Engineer: The target is a DUF366 domain-containing protein from Spirochaetota, possibly just one domain of it: MEYCFLKEQIKYDGRQLSSHFAYKTFGLAGNSIVGFIGPVEVELSEMVDIEDVRAKEPISSDRMLNLIVEVFDLDLHGAVWMQRLLMSKIADELNRRLNGIKVLRKGDDLFFKERKLSVSIATASPVSVMVHSALNILPTGAPVPISCLQEMKVEPVELALSILESFAHEFDDIEFARVKVNWVM

The starting design is a 70-residue minibinder: EIVVYRNFSERDDEAYRRAYYFRYFRAVIRRLKRNGALTKENVEVVVEIMKKVGFTDEEIIAMFRYILSQ

Predicted complex (target, then binder):
């Protein structure tokens, strides 16, 4: 799995969650995880989560750390497992940097001090499965009370590079583990 | 500025790199076929990527023939 971090800010509006985003934006071909920082504003017409659409609440934040995974030989069931693994690794990375109160994972959601820290969605494209996961950097621009990396005193770029490296290596370790296993009777 | 990190060394030679891309293109083409989405537009994107990563026109034709015959 290749990985990349973009230092320039990009607004996430949901359109990035589309076939070959990493190829079109960063020239990455094949399985990838990419990271970027910027404001988030997702219109109801761009939302893919049925619960969010039913609530009629757009997703917004003044600044988030965005992660996009694209994998080509996995189904949506596997993408949900991969999403849960990604969120678990993000929680581990955060908790290694925290003293006292820890981040709590509940499914694909992360919480800090009982406020939501993250958004995450697993979906499919015509060619792949994709995961978008994002962490609030700033507390502003959201329609509800949120937690964020600023209040945790966690530097978002250093965190992003650590997550990207850790996840890409684990993805490759999983692929190796799959081919080395003897069958059981 | 774009910072790209890769999990393979320069010793993962041309044969390894081409095998990696073949598996990727196989997954894409099979998924497009299964989804009824082998459109001109989608095939053109796949062919563009194949050319960019160094496959010749003869190799591209051979890959499509092989993958779609399976």
């Amino acid at each position: 799995m290749e990985y990349c971090f973009l230092k320039e800010q990009i607004k996430y509006d949901g359109r990035q969650l589309s076939s070959h985003f990493a190829y079109k934006t960063f020239g990455l071909a094949g399985n990838s995880i990419v990271g970027f920082i910027g404001p988030v504003e997702v219109e109801l017409s761009e939302m893919v989560d049925i619960e969010d659409v039913r609530a009629k609440e757009p997703i917004s934040s003044d600044r988030m750390l965005n992660l996009i995974v694209e994998v080509f030989d996995l189904d949506l069931h596997g993408a949900v497992w991969m999403q849960r693994l990604l969120m678990s690794k993000i929680a581990d990375e955060l908790n290694r940097r925290l003293n006292g109160i820890k981040v709590l994972r509940k499914g694909d959601d992360l919480f800090f001090k009982e406020r939501k820290l993250s958004v995450s969605i697993a979906t499919a494209s015509p060619v792949s499965v994709m995961v978008h996961s994002a962490l609030n950097i700033l507390p502003t621009g959201a329609p509800v009370p949120i937690s964020c990396l600023q209040e945790m005193k966690v530097e978002p770029v250093e965190l992003a590079l650590s997550i990207l490296e850790s996840f890409a290596h684990e993805f490759d370790d999983i692929e190796f583990a799959r081919v080395k296993v003897n069958w059981v009777m | 500025e774009i910072v790209v990190y890769r999990n393979f060394s320069e010793r993962d030679d041309e044969a390894y790199r081409r095998a990696y891309y073949f598996r990727y293109f196989r997954a894409v083409i099979r998924r497009l076929k299964r989804n009824g989405a082998l459109t001109k537009e989608n095939v053109e994107v796949v062919v563009e990527i194949m050319k960019k990563v160094g496959f010749t026109d003869e190799e591209i034709i051979a890959m499509f023939r092989y993958i779609l015959s399976q």

How does it sit?

Analyst: Every structure and binding effect here is a computed prediction, not a measurement. The binder's N-terminal loop runs along the target's first strand, pairing backbones with Tyr3, Phe5 and Lys7. Helix 1 lies across target Phe72, Asp73, Pro126 and Val127, and helix 2 meets target His20 and Tyr23.

Engineer: What does Val45→Leu do to the interaction?

Analyst: It is predicted to tighten it, making this variant the current lead. In helix 2, valine only grazes target His20, whereas leucine packs against both His20 and Tyr23. The longer nonpolar side chain probably bridges a gap to those rings, although binder Arg6 loses its salt bridge to target Glu2.

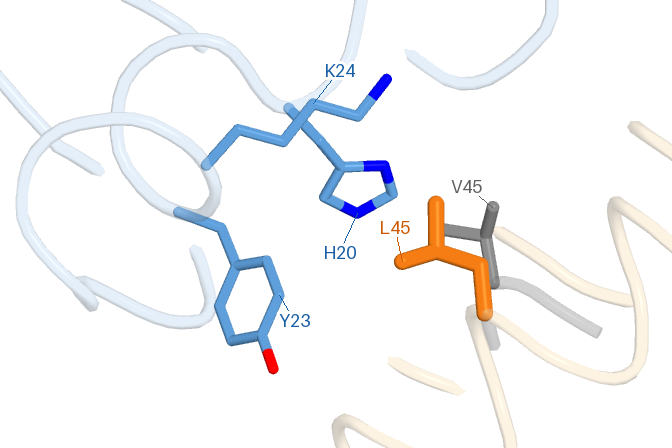
Val45→Leu near target His20, Tyr23 and Lys24, with the old side chain gray, the new one orange and target residues blue. The close-ups each come from a single predicted structure, whose polar contacts are dashed; only those that persist from model to model count as bonds in the text.

Engineer: What does Ile2→Leu do to affinity?

Analyst: Nothing meaningful is predicted, so the lead stands. Both side chains at this loop position rest on target Leu6 and Phe26. Leucine adds target Cys4, and binder Arg6 regains its salt bridge, without evident benefit.

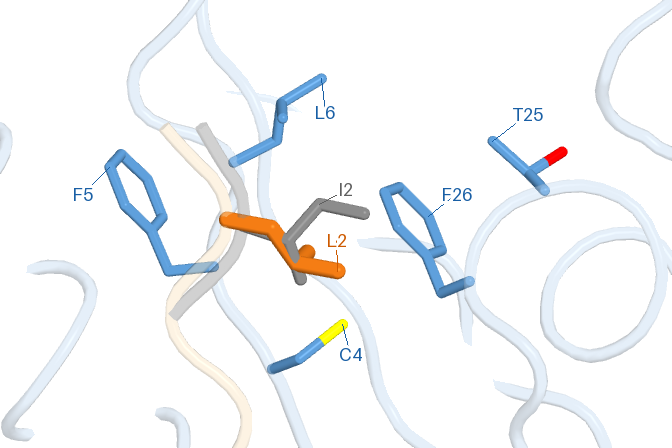
Ile2→Leu beside target Cys4, Leu6 and Phe26.

Engineer: Good or bad for binding: Glu1→Gln?

Analyst: Neither, as modelled, and it is not kept. The binder's first residue retains its backbone pairing with target Lys7 but loses a hydrogen bond to Glu8. Its charge seems dispensable in this design.

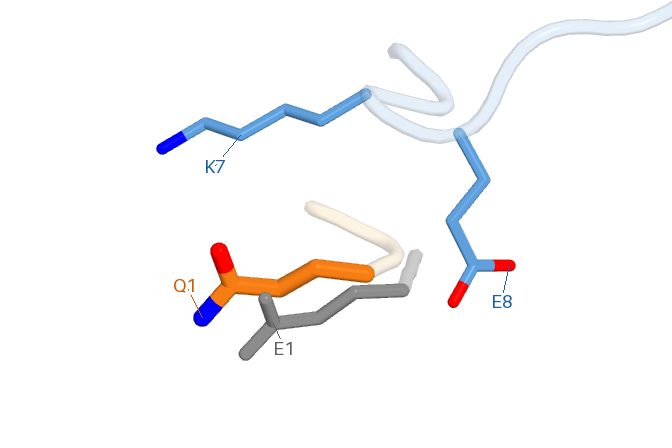
Glu1→Gln with target Lys7 and Glu8.

Engineer: How does the interaction respond to Val4→Gly/Tyr5→Val?

Analyst: It is expected to tighten, and both changes are carried forward. Glycine largely gives up packing on target Cys4, which the new Val5 takes over, leaving tyrosine's contacts with target Tyr3 and Leu161 behind. Binder Ile2 and Val3 gain packing, and Glu1 forms a salt bridge with target Lys7. The loop may settle better along the strand, but neither change can be credited alone.

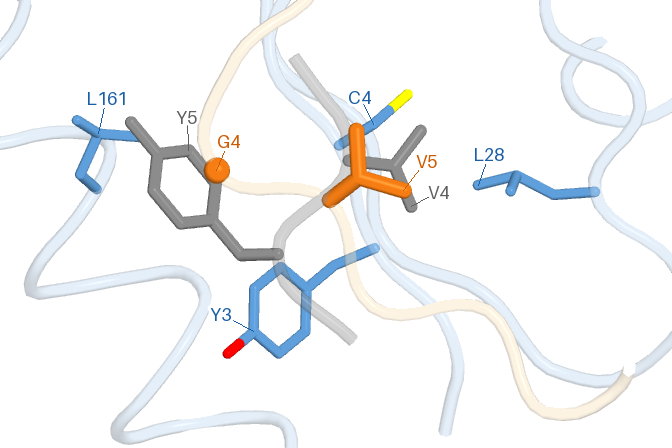
Val4→Gly/Tyr5→Val near target Tyr3, Cys4, Leu28 and Leu161.

Engineer: And affinity with Tyr24→Asn/Arg31→Phe?

Analyst: Predicted affinity falls sharply, so both are dropped. In helix 1, Tyr24 hydrogen-bonds to target His20 and packs on Ala29, Gly30 and Phe72. Arg31 bonds to the target's Leu74 backbone and lies against Pro126 and Val127. The variant has no reliably placed pose, so its contacts are unknown. Plausibly, asparagine is too small and phenylalanine misses the hydrogen bond.

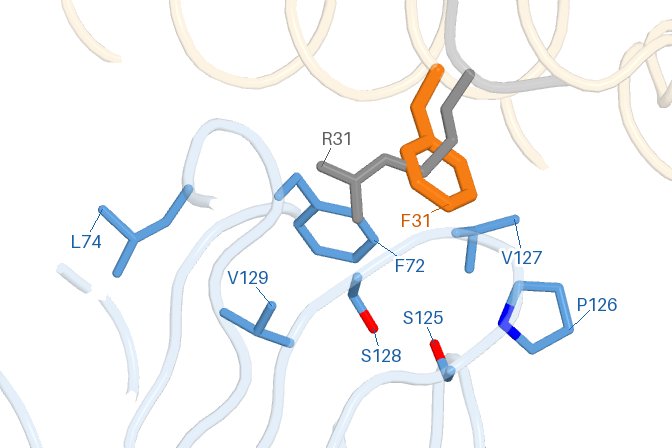
Arg31→Phe near target Phe72, Leu74, Pro126 and Val127.

Engineer: Is Tyr20→Ala/Ala27→Pro good or bad?

Analyst: Very bad for computed binding, and the lead stays. In helix 1, Tyr20 packs on target Glu2 and bonds to the Asn31 backbone, while alanine makes no lasting contact. Pro27 still touches target Phe72 and Asp73, as alanine does, but proline lacks the backbone NH a helix needs. Either change could be responsible.

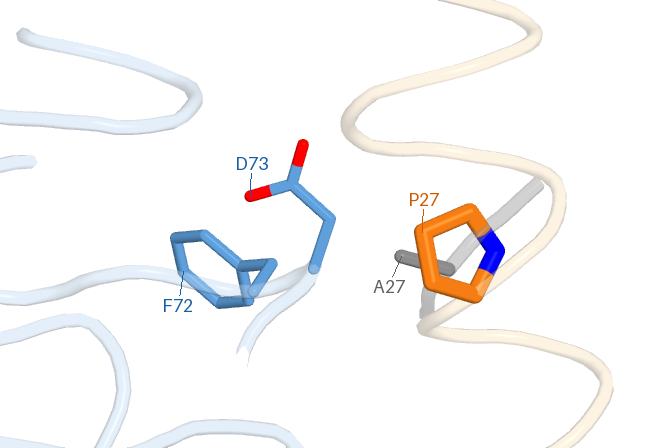
Ala27→Pro against target Phe72 and Asp73.

Engineer: What happens to the interaction with Ile2→Leu/Val3→Ile?

Analyst: It tightens in the prediction, giving a new lead. Leu2 adds target Leu6 to its contacts with Cys4 and Phe26. Ile3 stays on target Phe5 and Lys7 and also reaches Leu161, presumably covering more nonpolar surface. Leu2 alone was neutral, but in a different loop, so the credit remains uncertain.

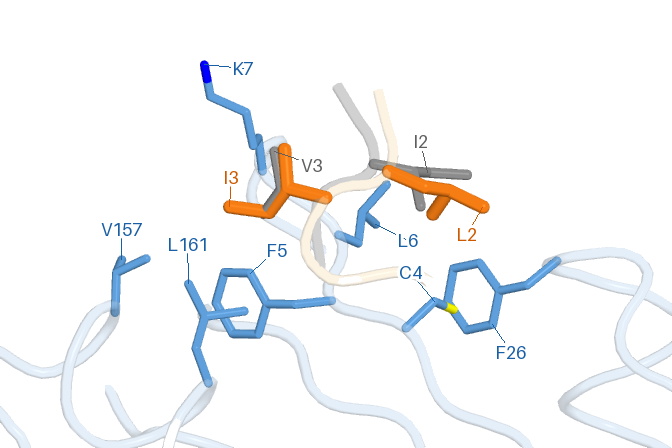
Ile2→Leu/Val3→Ile among target Cys4, Phe5, Leu6, Lys7, Phe26 and Leu161.

Engineer: How does Phe8→Tyr affect affinity?

Analyst: It lowers predicted affinity and is not kept. Both rings at this loop position pack on target Met1 and Glu2. The hydroxyl can account for a new hydrogen bond to the Met1 backbone, but binder Tyr20 loses its packing on target Glu2, which may cost more than the bond returns.

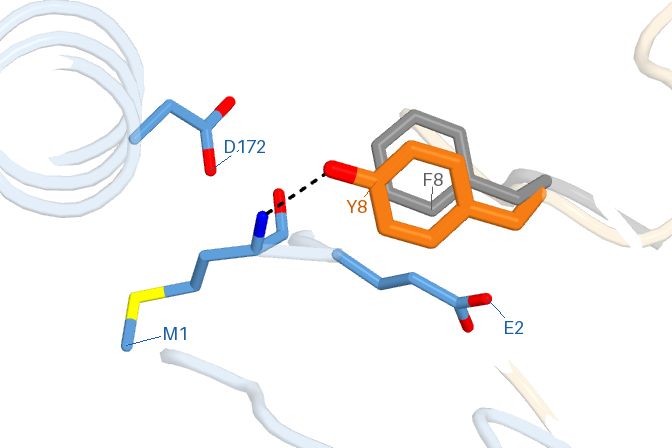
Phe8→Tyr with target Met1, Glu2 and Asp172.

Engineer: Good or bad: Glu1→Asp/Ile3→Val?

Analyst: Bad for modelled binding, so the lead is unchanged. Asp1 keeps the backbone pairing with target Lys7 but stops packing on it, and trades the hydrogen bond to target Glu8 for a nearby like charge. Val3 no longer reaches target Leu161. Repulsion and lost packing could both contribute.

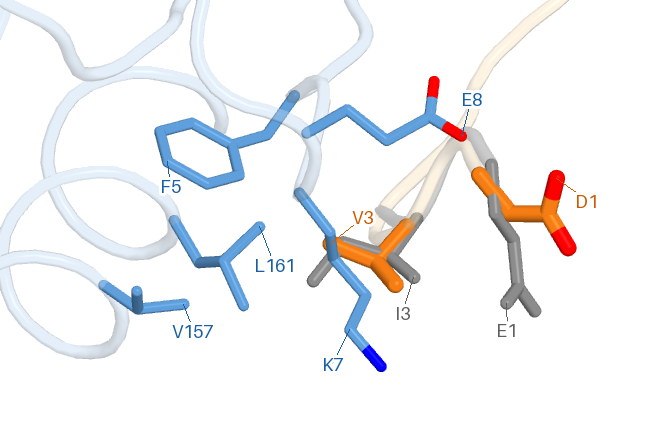
Glu1→Asp/Ile3→Val near target Phe5, Lys7, Glu8 and Leu161.

Engineer: What does Phe8→Tyr/Arg23→Ala do to the interaction?

Analyst: It is predicted to loosen it, and neither is kept. Position 23 in helix 1 has no stable target contact either way. Tyr8 again bonds to the target's Met1 backbone while binder Tyr20 loses its packing on target Glu2. Since Tyr8 alone also fares worse, it is the likelier cause.

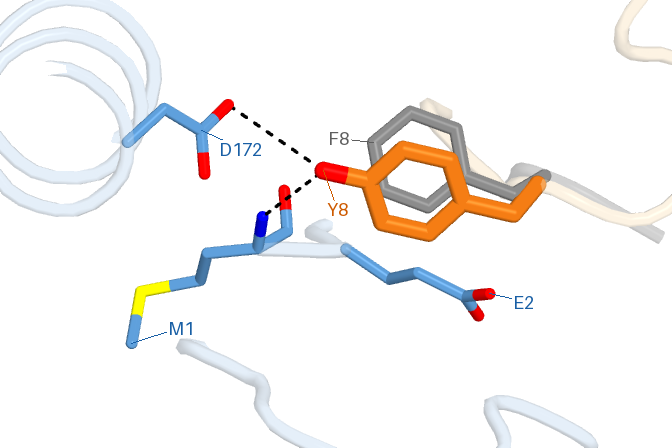
Phe8→Tyr beside target Met1, Glu2 and Asp172.

Engineer: Where does affinity go with Ser9→Arg/Lys52→Asp?

Analyst: Up, by prediction, and this becomes the current lead. In the loop, Ser9 only brushes target Glu2, whereas the longer arginine bonds to the target's Gly27 backbone. In helix 2, Asp52 replaces lysine's packing on target Tyr23 with a hydrogen bond, as binder Glu48 loses its own. Binder Tyr20 also gains contacts with target Met1 and the Glu2 backbone. The two changes' shares cannot be separated.

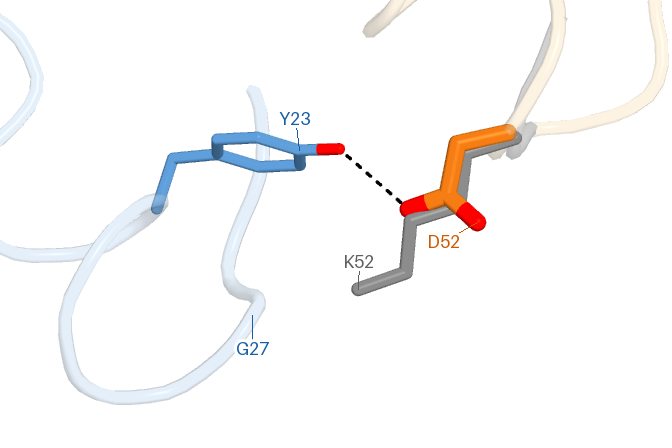
Lys52→Asp with target Tyr23 and Gly27.

Engineer: Is Glu1→Ala/Glu48→Asn good or bad for binding?

Analyst: Bad, as computed, so both are discarded. Ala1 keeps the backbone bonds but loses the packing and salt bridge with target Lys7. In helix 2, Glu48 is only marginally in touch with target Tyr23, and asparagine has no persistent contact. The salt bridge may matter here, though glutamine was tolerated at position 1 earlier, and the second change clouds the comparison.

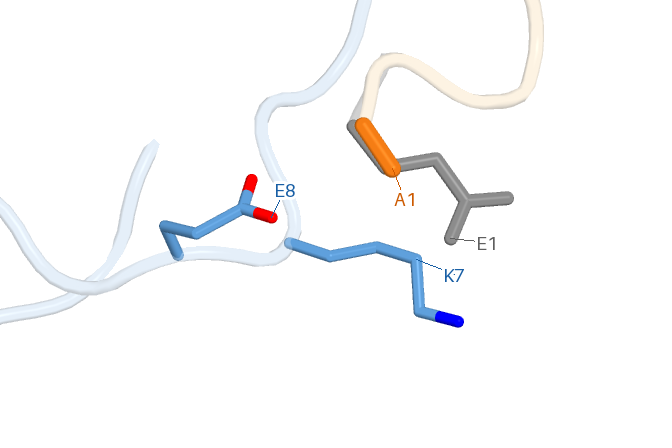
Glu1→Ala beside target Lys7 and Glu8.

Engineer: What does Arg6→Lys do to the interaction?

Analyst: It loosens the modelled interaction, so arginine stays. Both loop residues pair with and pack on target Tyr3, but only arginine bonds to the target's Met1 backbone and forms a salt bridge with Asp172. Its forked guanidinium group can apparently serve two partners, so positive charge alone seems insufficient.

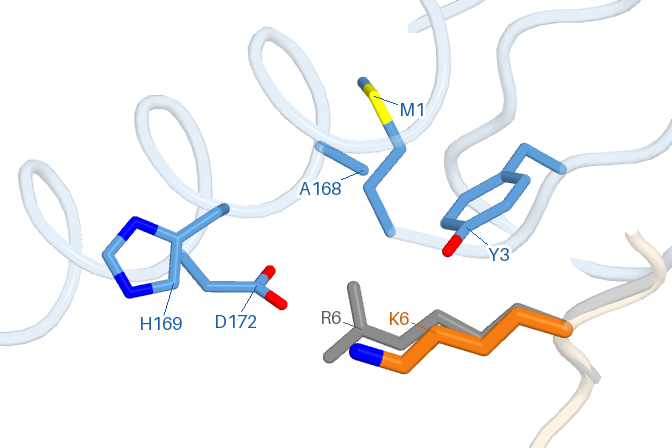
Arg6→Lys near target Met1, Tyr3 and Asp172.

Engineer: What about affinity with Arg9→Tyr/Ala27→Leu?

Analyst: A large drop is predicted, and the lead holds. Tyr9 loses the bond to target Gly27 and just skims Glu2. Leu27 touches target Phe72 and Asp73 like alanine, though its bulk might crowd them. Binder Tyr20 loses its contacts with target Met1 and Glu2, and a new salt bridge from binder Arg23 to target Asp73 does not compensate.

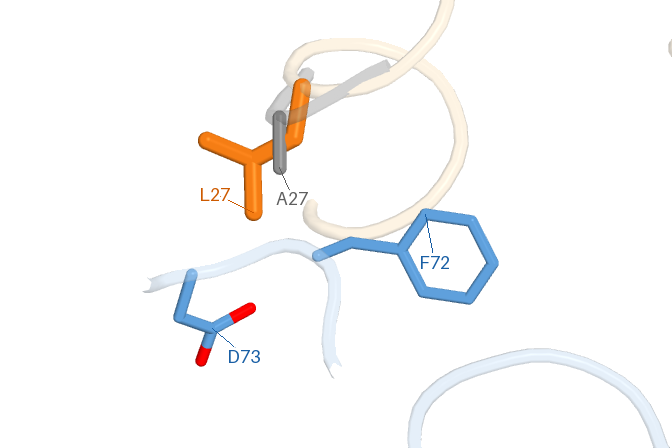
Ala27→Leu against target Phe72 and Asp73.

Engineer: Good or bad: Val5→Trp/Leu45→Ser?

Analyst: Very bad for predicted binding, and neither is adopted. Tryptophan packs on target Cys4 as valine does, finding no new partner for its bulk. Small, polar Ser45 abandons target His20. That loss fits leucine's earlier advantage over valine, but tryptophan may share the blame.

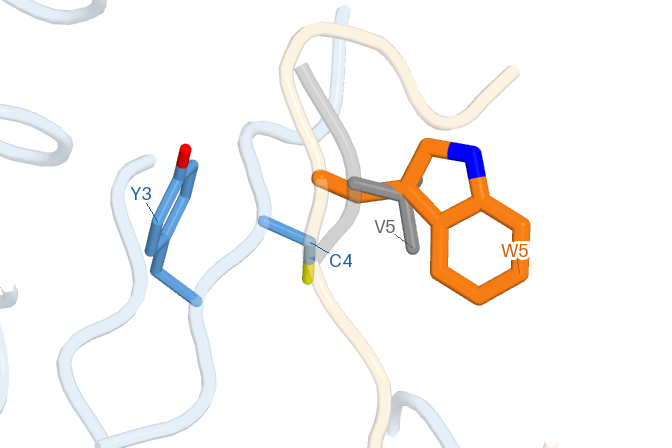
Val5→Trp beside target Tyr3 and Cys4.

Engineer: What does Arg9→Phe do to the interaction?

Analyst: It is expected to loosen it greatly, so Arg9 remains. The ring cannot hydrogen-bond to the target's Gly27 backbone and hardly contacts it. Binder Tyr20 again loses target Met1 and the Glu2 backbone bond. This single change suggests that arginine both anchors the loop and helps position Tyr20.

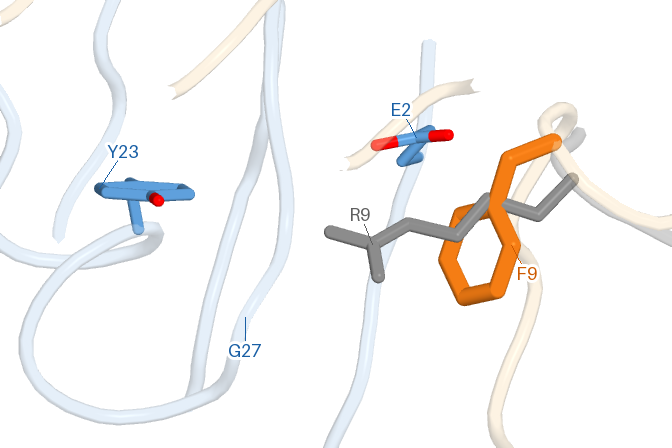
Arg9→Phe near target Glu2, Tyr23 and Gly27.

Engineer: And what does Tyr20→Lys do to affinity?

Analyst: It lowers computed affinity and is not kept. Lysine gains a salt bridge with target Glu175 but gives up packing on Met1 and Glu2 and bonds to the Glu2 and Asn31 backbones. One ion pair seems a poor exchange for a ring that both packs and hydrogen-bonds.

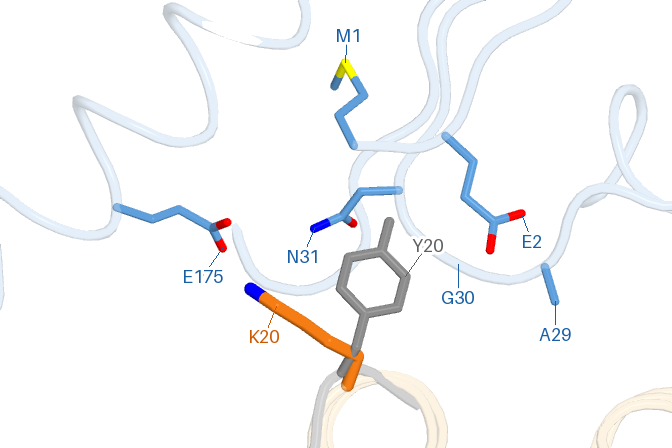
Tyr20→Lys among target Met1, Glu2, Asn31 and Glu175.

Engineer: Which design comes out best?

Analyst: The one carrying Ile2→Leu/Val3→Ile/Val4→Gly/Tyr5→Val/Ser9→Arg/Val45→Leu/Lys52→Asp. It is predicted to bind far better than the start, with a confidently modelled interface: ELIGVRNFRERDDEAYRRAYYFRYFRAVIRRLKRNGALTKENVELVVEIMKDVGFTDEEIIAMFRYILSQ

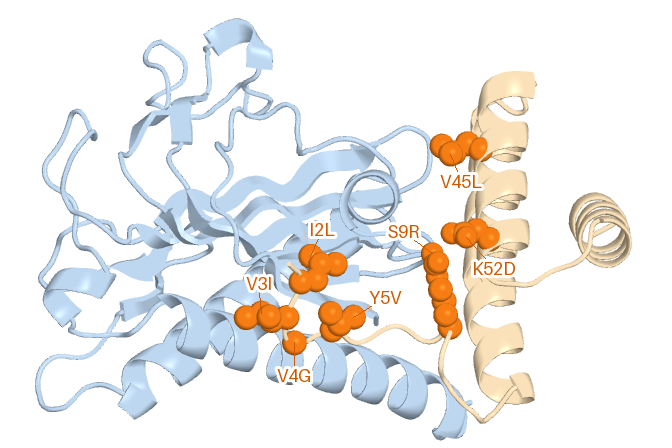
The final complex, with the target pale blue, the binder pale orange and side chains that differ from the start as orange spheres.

Engineer: So what does this target want from a binder?

Analyst: The predictions favor a loop paired with the target's first strand, with branched nonpolar side chains at binder positions 2, 3 and 5, glycine at 4 and phenylalanine at 8. Arginines suit positions 6 and 9, reaching target Asp172 and backbone oxygens. In helix 1, they favor Tyr20 and Tyr24 for combined packing and hydrogen bonding, small Ala27, and Arg31 toward the target's Leu74 backbone. In helix 2, Leu45 covers target His20 and Asp52 bonds to Tyr23.

They argue against lysine at binder positions 6 or 20, aromatics at 9 and tyrosine at 8. Less certainly, because the evidence comes from paired changes, they disfavor aspartate or alanine at 1, tryptophan at 5, proline or leucine at 27, serine at 45, and replacing Tyr24 and Arg31 together.